# Fitting a minibinder to the charged and nonpolar surface of YjcQ

This site on YjcQ, a protein from Paenibacillus, poses a mixed chemical problem. Its helices and loops present nonpolar side chains close beside lysines and acidic residues, so a binder must cover greasy surface while leaving charged groups access to water or a partner.

Target sequence: MKIKKNEAIMYLILKYIEQEEDPEFRKIDVEKKDFHAALEKINEAGLATNITFSRGSLLHRIKVAFTNGSRLTQAGRYFITDFESRVD

Starting minibinder, 93 residues: GPLRPGRVAIIDLEELESADDDALYDLPGARVTARALRELVRRAEAWQRRHPDEPDLLAPVRLPGSDRGFALLPTPQGRVIVFPSNRPAEEAQ

Predicted structure:
Amino acid sequence: MKIKKNEAIMYLILKYIEQEEDPEFRKIDVEKKDFHAALEKINEAGLATNITFSRGSLLHRIKVAFTNGSRLTQAGRYFITDFESRVD
Amino acid sequence: GPLRPGRVAIIDLEELESADDDALYDLPGARVTARALRELVRRAEAWQRRHPDEPDLLAPVRLPGSDRGFALLPTPQGRVIVFPSNRPAEEAQ
Repeated sequence: MKIKKNEAIMYLILKYIEQEEDPEFRKIDVEKKDFHAALEKINEAGLATNITFSRGSLLHRIKVAFTNGSRLTQAGRYFITDFESRVD
Repeated sequence: GPLRPGRVAIIDLEELESADDDALYDLPGARVTARALRELVRRAEAWQRRHPDEPDLLAPVRLPGSDRGFALLPTPQGRVIVFPSNRPAEEAQ
């Protein structure tokens, strides 16, 4: 069973949101760039609400991400359930 | 508070290296000795070396003599995050 790093980090972020804790790259113990990539995918796929980004104009890299008040969507809950069924 | 995501274990590798061989660690769905866990970490590192074109995958490993599997994600702060992966690795090609 292959598990992509980005999927695993997305799962960890969504579990923090599910538990009503702010996700932070230091809590998950991952590089900031990988944390931001996972948050961007979460936002693109509509898995959680209230995610905003600040970006650099030249490269459009994420400088800062804000997740306060984030809540799971139904798609986010499906992602968690699907991930847990695949790794279990 | 230090909430942990469900169904994972977070292992400090420096602590693991210095632990007594018989010290017990809780992994998802299994309790293992430090000796066994060090072997899992070695197997994960070996897997990564054999798969340099797959840097974005978690290394799949199994306990010796068991169908109990895990996927390991090393972190830059010297920890490893252990996910359950109970399906056997499919033999490739």

All structures and outcomes here are computed, with nothing measured experimentally. Each variant is made from, and compared with, the best design so far, called the parent.

## P5I

P5I, in the binder's first strand, is expected to enhance affinity. Proline touches target Leu12, whereas isoleucine also reaches Lys15 and Tyr16, probably burying more of that helix. Binder Arg7 also gains a backbone hydrogen bond to target Tyr11. The edit is kept.

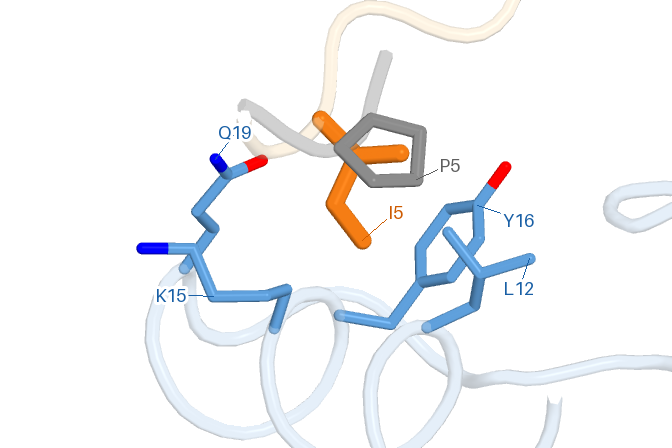
P5I, with the old side chain in gray, the new one in orange, and target Leu12, Lys15, Tyr16 and Gln19 in blue. Dashes in these pictures mark polar contacts in a single prediction; a bond that most other predictions lack is treated as absent in the text.

## L57A

L57A gives a poorer predicted binder and is dropped. This loop leucine lies against target Lys2 and Lys4, which alanine only grazes. Lysine has a long hydrocarbon stem beneath its charge, and a methyl group seems too small to cover it.

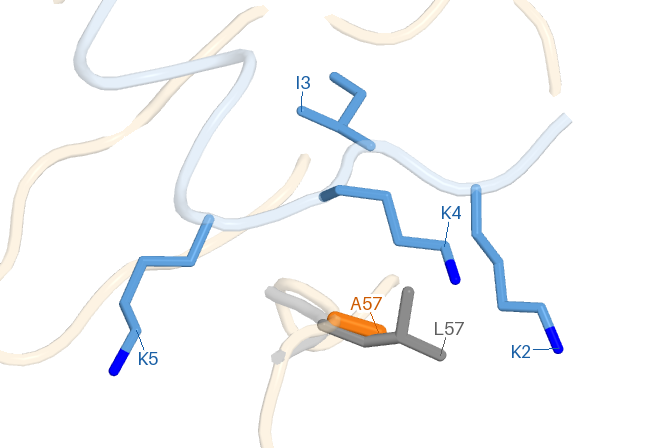
L57A beside target Lys2, Ile3, Lys4 and Lys5.

## R7E

The charge reversal R7E is expected to hurt, so the parent stays. In its binder loop, Arg7 makes a salt bridge with target Asp88 and a backbone hydrogen bond to target Tyr11. Glutamate holds no lasting contact, plausibly because Asp88 repels it.

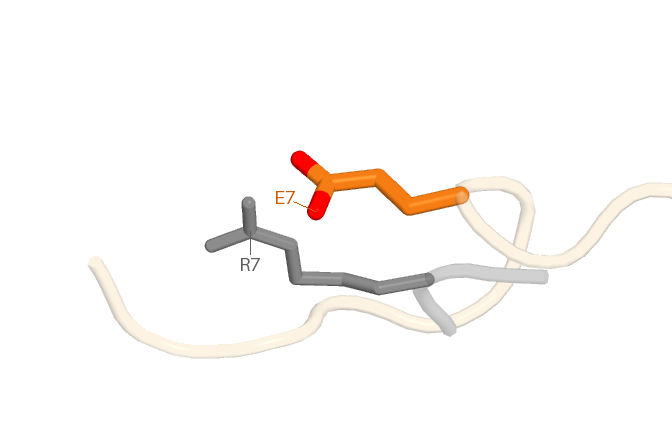
R7E, with the old binder overlaid on the new pose and no target residue near enough to draw.

## L57I+Q77R

Together, L57I+Q77R make a better predicted binder, which becomes the parent. Ile57 preserves the contacts with target Lys2 and Lys4, while Arg77, in another loop, replaces a backbone hydrogen bond to target Asp29 with a salt bridge. Binder Asp56 also gains a salt bridge to target Lys5. This comparison cannot divide the credit between the edits.

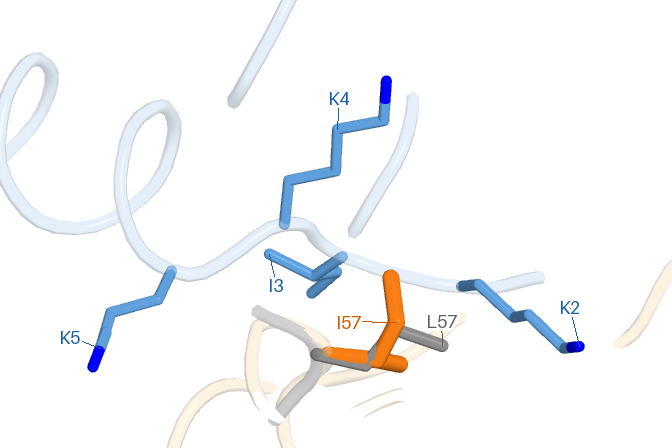
L57I beside target Lys2, Ile3, Lys4 and Lys5.

## E54D

E54D is expected to reduce affinity and is not kept. The binder's loop glutamate pairs with target Lys2, but aspartate, one methylene shorter, hardly reaches it. Backbone hydrogen bonds from binder Ser85 and Asn86 to target Val87 also disappear. Length appears to matter along with charge.

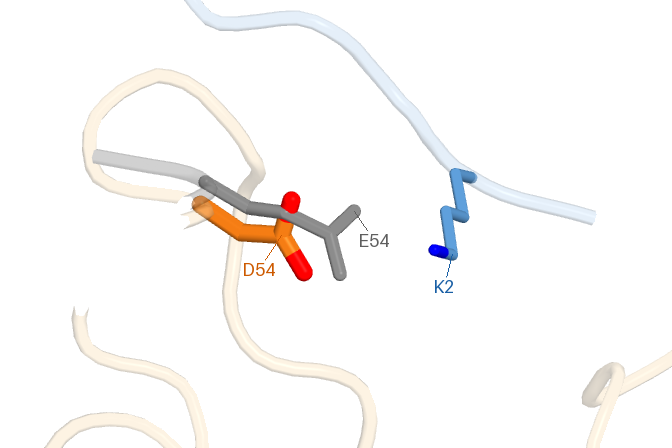
E54D near target Lys2.

## L73E

With L73E, the design is a poorer predicted binder, and leucine stays. In the sixth strand, nonpolar contact with target Lys5 gives way to a salt bridge, while binder Asp56 loses its own bridge to that lysine. The edit may simply exchange one ion pair for another at the cost of packing.

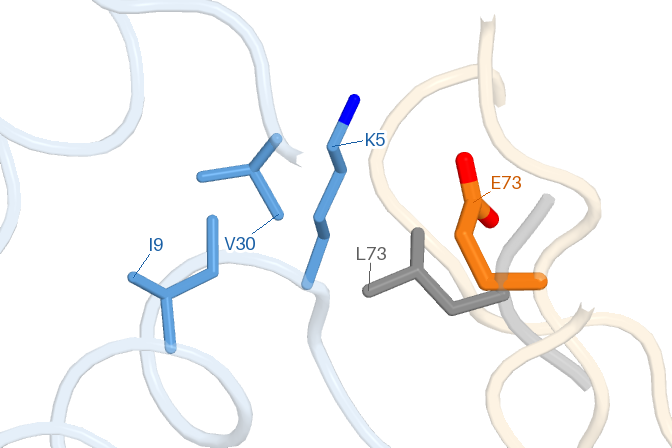
L73E among target Lys5, Ile9 and Val30.

## L58G

L58G is expected to reduce affinity sharply and is discarded. The loop leucine nestles among target Ile3, Lys5 and Ala8. Glycine retains only the backbone hydrogen bond with Ile3, probably leaving a cavity and a looser loop.

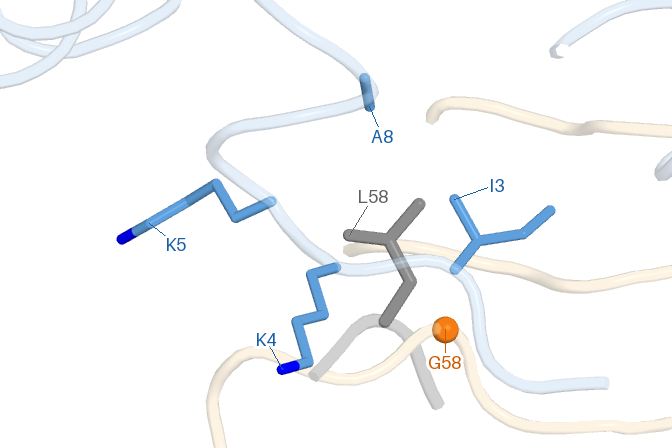
L58G with target Ile3, Lys4, Lys5 and Ala8.

## T75V

T75V, in the sixth strand, is expected to hurt and is left behind. Valine resembles threonine in shape and touches target Asp29 and Val30, but it lacks the hydroxyl that hydrogen-bonds to Asp29. The added nonpolar contact apparently cannot replace that bond.

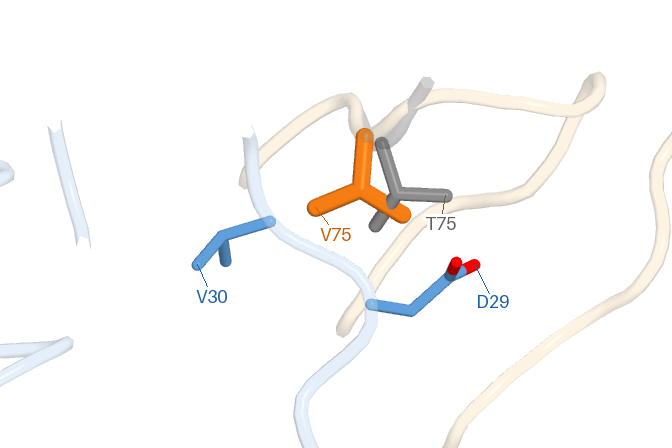
T75V beside target Asp29 and Val30.

## R77G

R77G leaves predicted affinity about the same, and the parent retains arginine. Glycine gives up the salt bridge and side-chain contact with target Asp29 but forms a backbone hydrogen bond to it. The bridge therefore looks dispensable, hinting that L57I mattered in the earlier pair without proving it.

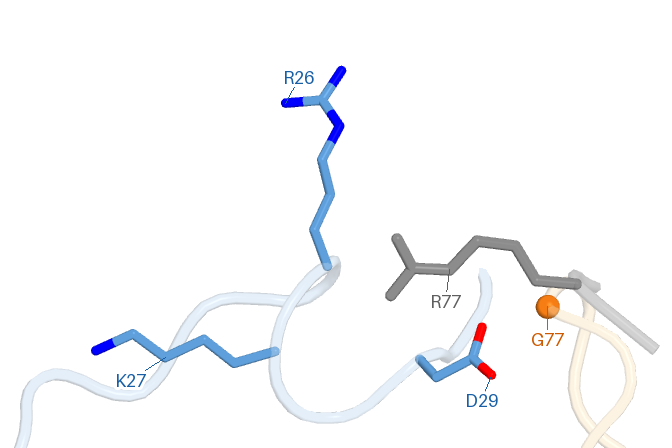
R77G near target Arg26, Lys27 and Asp29.

## G6Y+E54I

The loop edits G6Y+E54I yield a far poorer predicted binder, and neither is kept. Tyr6 merely brushes target Tyr11 and Lys15, much as glycine does, while Ile54 forfeits the salt bridge to target Lys2. Binder Arg7 loses its bond to target Tyr11, and binder Asp56 its bridge to target Lys5. Either edit, or both, could be responsible.

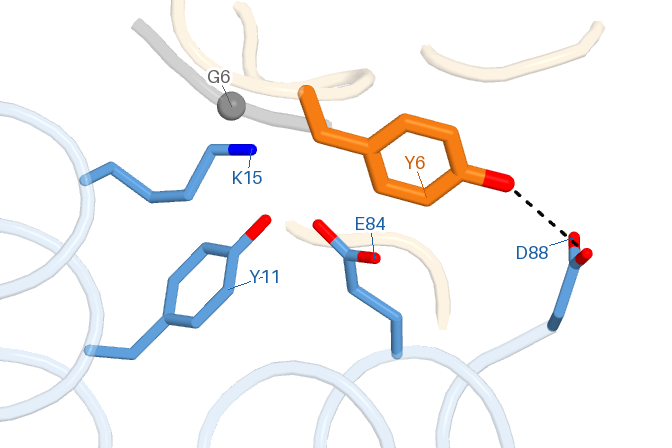
G6Y with target Tyr11, Lys15, Glu84 and Asp88.

## F83W+P84D

F83W+P84D, in the seventh strand, is expected to hurt badly, so the parent stands. Tryptophan meets the same target residues as phenylalanine: Ala8, Leu12 and the target's own Phe83. Aspartate loses proline's contact with target Val87, and binder Ser85 loses its backbone bond there. Both crowding by the larger ring and release of Val87 are possible causes.

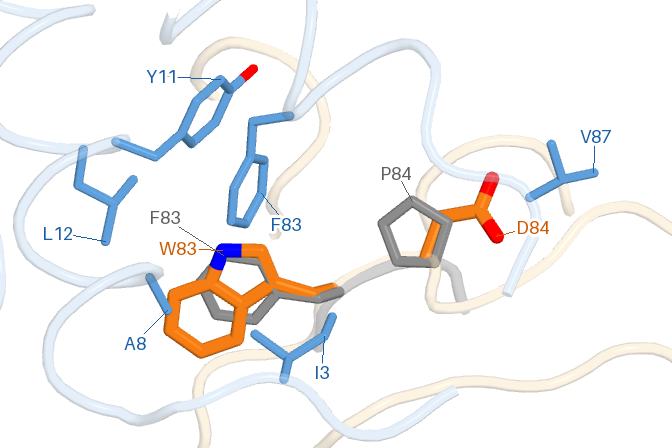
F83W+P84D facing target Ile3, Ala8, Tyr11, Leu12, Phe83 and Val87.

## S85Q

S85Q is expected neither to help nor to hurt, and is not adopted. The loop serine shares a backbone hydrogen bond with target Val87. Glutamine instead bonds to the backbone of target Met1 and rests against Ile3, in what seems an even trade.

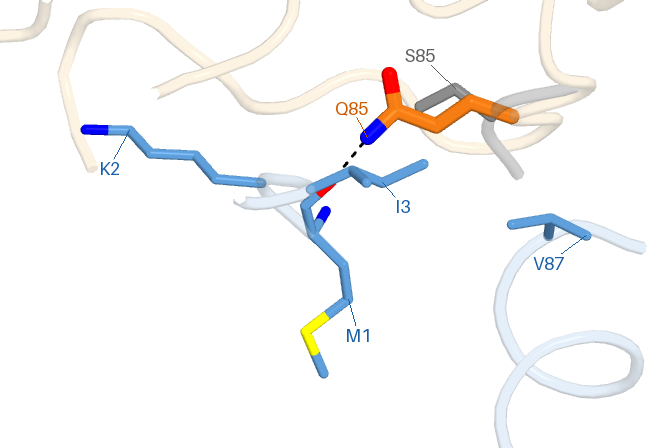
S85Q near target Met1, Lys2, Ile3 and Val87.

## I57E

I57E is expected to reduce affinity, so isoleucine remains. An acid might seem suited to target Lys2 and Lys4, yet glutamate forms no salt bridge and loses contact with Lys4. Like L57A, this suggests that the position needs nonpolar bulk against the lysine stems.

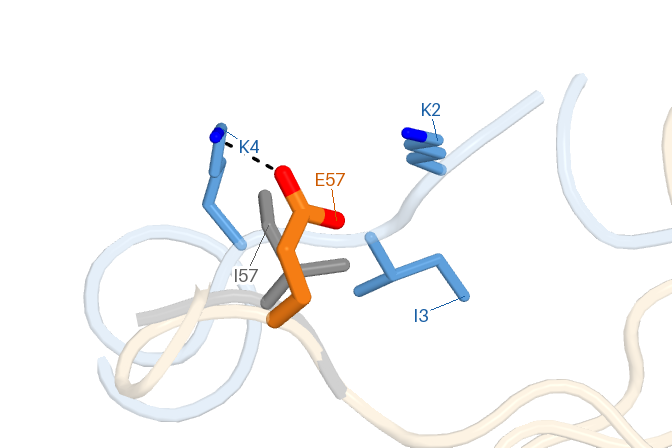
I57E beside target Lys2, Ile3 and Lys4.

## I10M

I10M produces a better predicted binder and is carried forward. Isoleucine at this second-strand position has no persistent contact with the target, whereas methionine reaches target Ile28. Its longer, flexible chain probably brings more nonpolar surface into the interface.

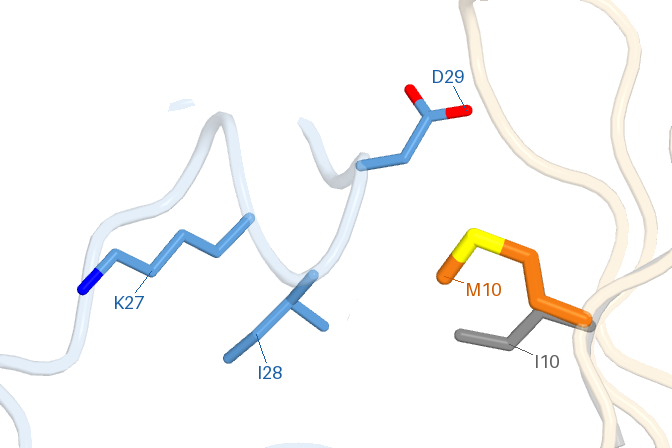
I10M with target Lys27, Ile28 and Asp29.

## L24V

Predicted affinity is essentially unchanged by L24V, and the parent is retained. Neither side chain at this third-strand position engages the target steadily, which fits the neutral result.

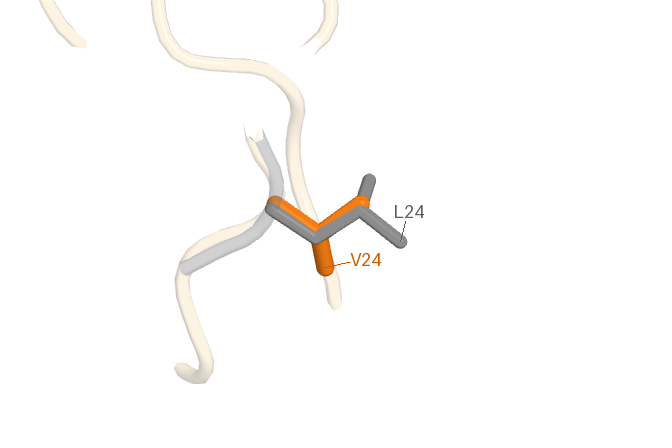
L24V, with no target residue close enough to show.

## L58F+P88I

L58F+P88I is expected to reduce affinity greatly, and both edits are dropped. Phe58 keeps the backbone bond to target Ile3 and touches Ile3 and Ala8, but shifts from Lys5 to Lys4. In its loop, Ile88 only skims target Met1 and Ile3. Binder Phe83 also loses target Leu12, and binder Ser85 its bond to target Val87. The ring may fit poorly in leucine's space, although its effect is not isolated.

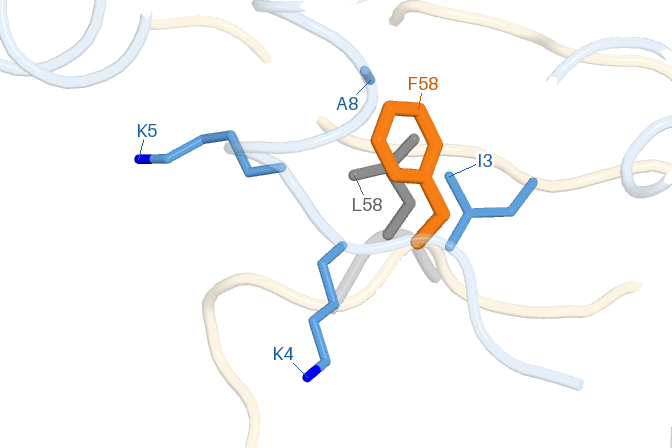
L58F among target Ile3, Lys4, Lys5 and Ala8.

## V8A+P74F

V8A+P74F is expected to help, and both edits enter the parent. In the second strand, binder Ala8 largely withdraws from target Leu12, which binder Ile81 now contacts. Position 74, in the sixth strand, has no stable target contact before or after. The contacts do not clearly explain the gain.

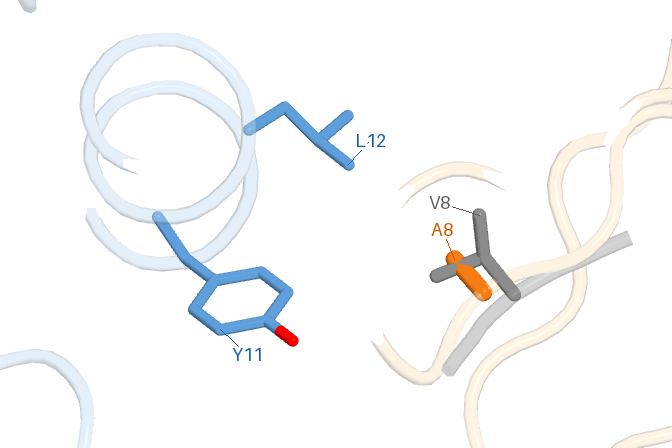
V8A beside target Tyr11 and Leu12.

## I5L+G6Q

The I5L+G6Q variant is a poorer predicted binder and is set aside. Leu5 keeps target Leu12 but trades Tyr16 for Lys15, and Gln6 finds no steady partner. Binder Arg7 loses its backbone bond to target Tyr11 and its salt bridge to target Glu84, suggesting that one or both edits displace this segment.

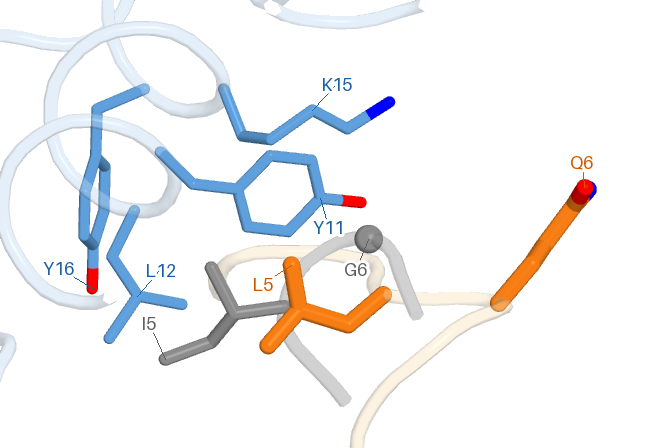
I5L+G6Q with target Tyr11, Leu12, Lys15 and Tyr16.

## P5I+V8A+I10M+L57I+P74F+Q77R

The best design overall carries P5I+V8A+I10M+L57I+P74F+Q77R. It is a far better predicted binder than the starting design, and its interface is modelled with confidence.

Final sequence: GPLRIGRAAMIDLEELESADDDALYDLPGARVTARALRELVRRAEAWQRRHPDEPDILAPVRLPGSDRGFALLFTPRGRVIVFPSNRPAEEAQ

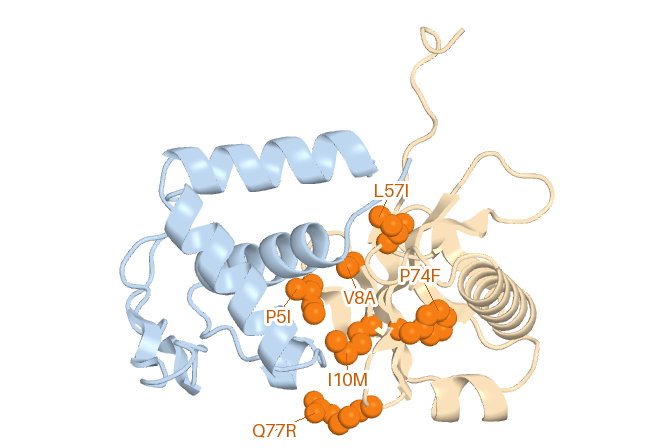
The whole final complex, with the target in pale blue, the binder in pale orange and side chains that differ from the start as orange spheres.

## What this target wants from a binder

The predictions favor nonpolar side chains of closely matched size. Binder Leu58 fits among target Ile3, Lys5 and Ala8, binder Ile5 spans target Leu12 and Tyr16, and binder Met10 reaches target Ile28. Binder Phe83 and Pro84, tested only together, cover the patch around target Leu12 and Val87. Even against the target's lysines, binder positions 57 and 73 fare better with aliphatic chains than with glutamate.

Around these, the favored polar groups have both suitable chemistry and enough reach: binder Arg7 for target Glu84 and Asp88, binder Glu54 for target Lys2, and the hydroxyl of binder Thr75 for target Asp29. Binder positions 24, 77 and 85 tolerate the alternatives tried.

The predictions argue against shrinking binder residues 57 or 58, shortening the acid at 54, reversing the charge at 7 and removing the hydroxyl at 75. Larger aromatic side chains at 6, 58 and 83 also deserve caution, though each was tried only alongside another edit.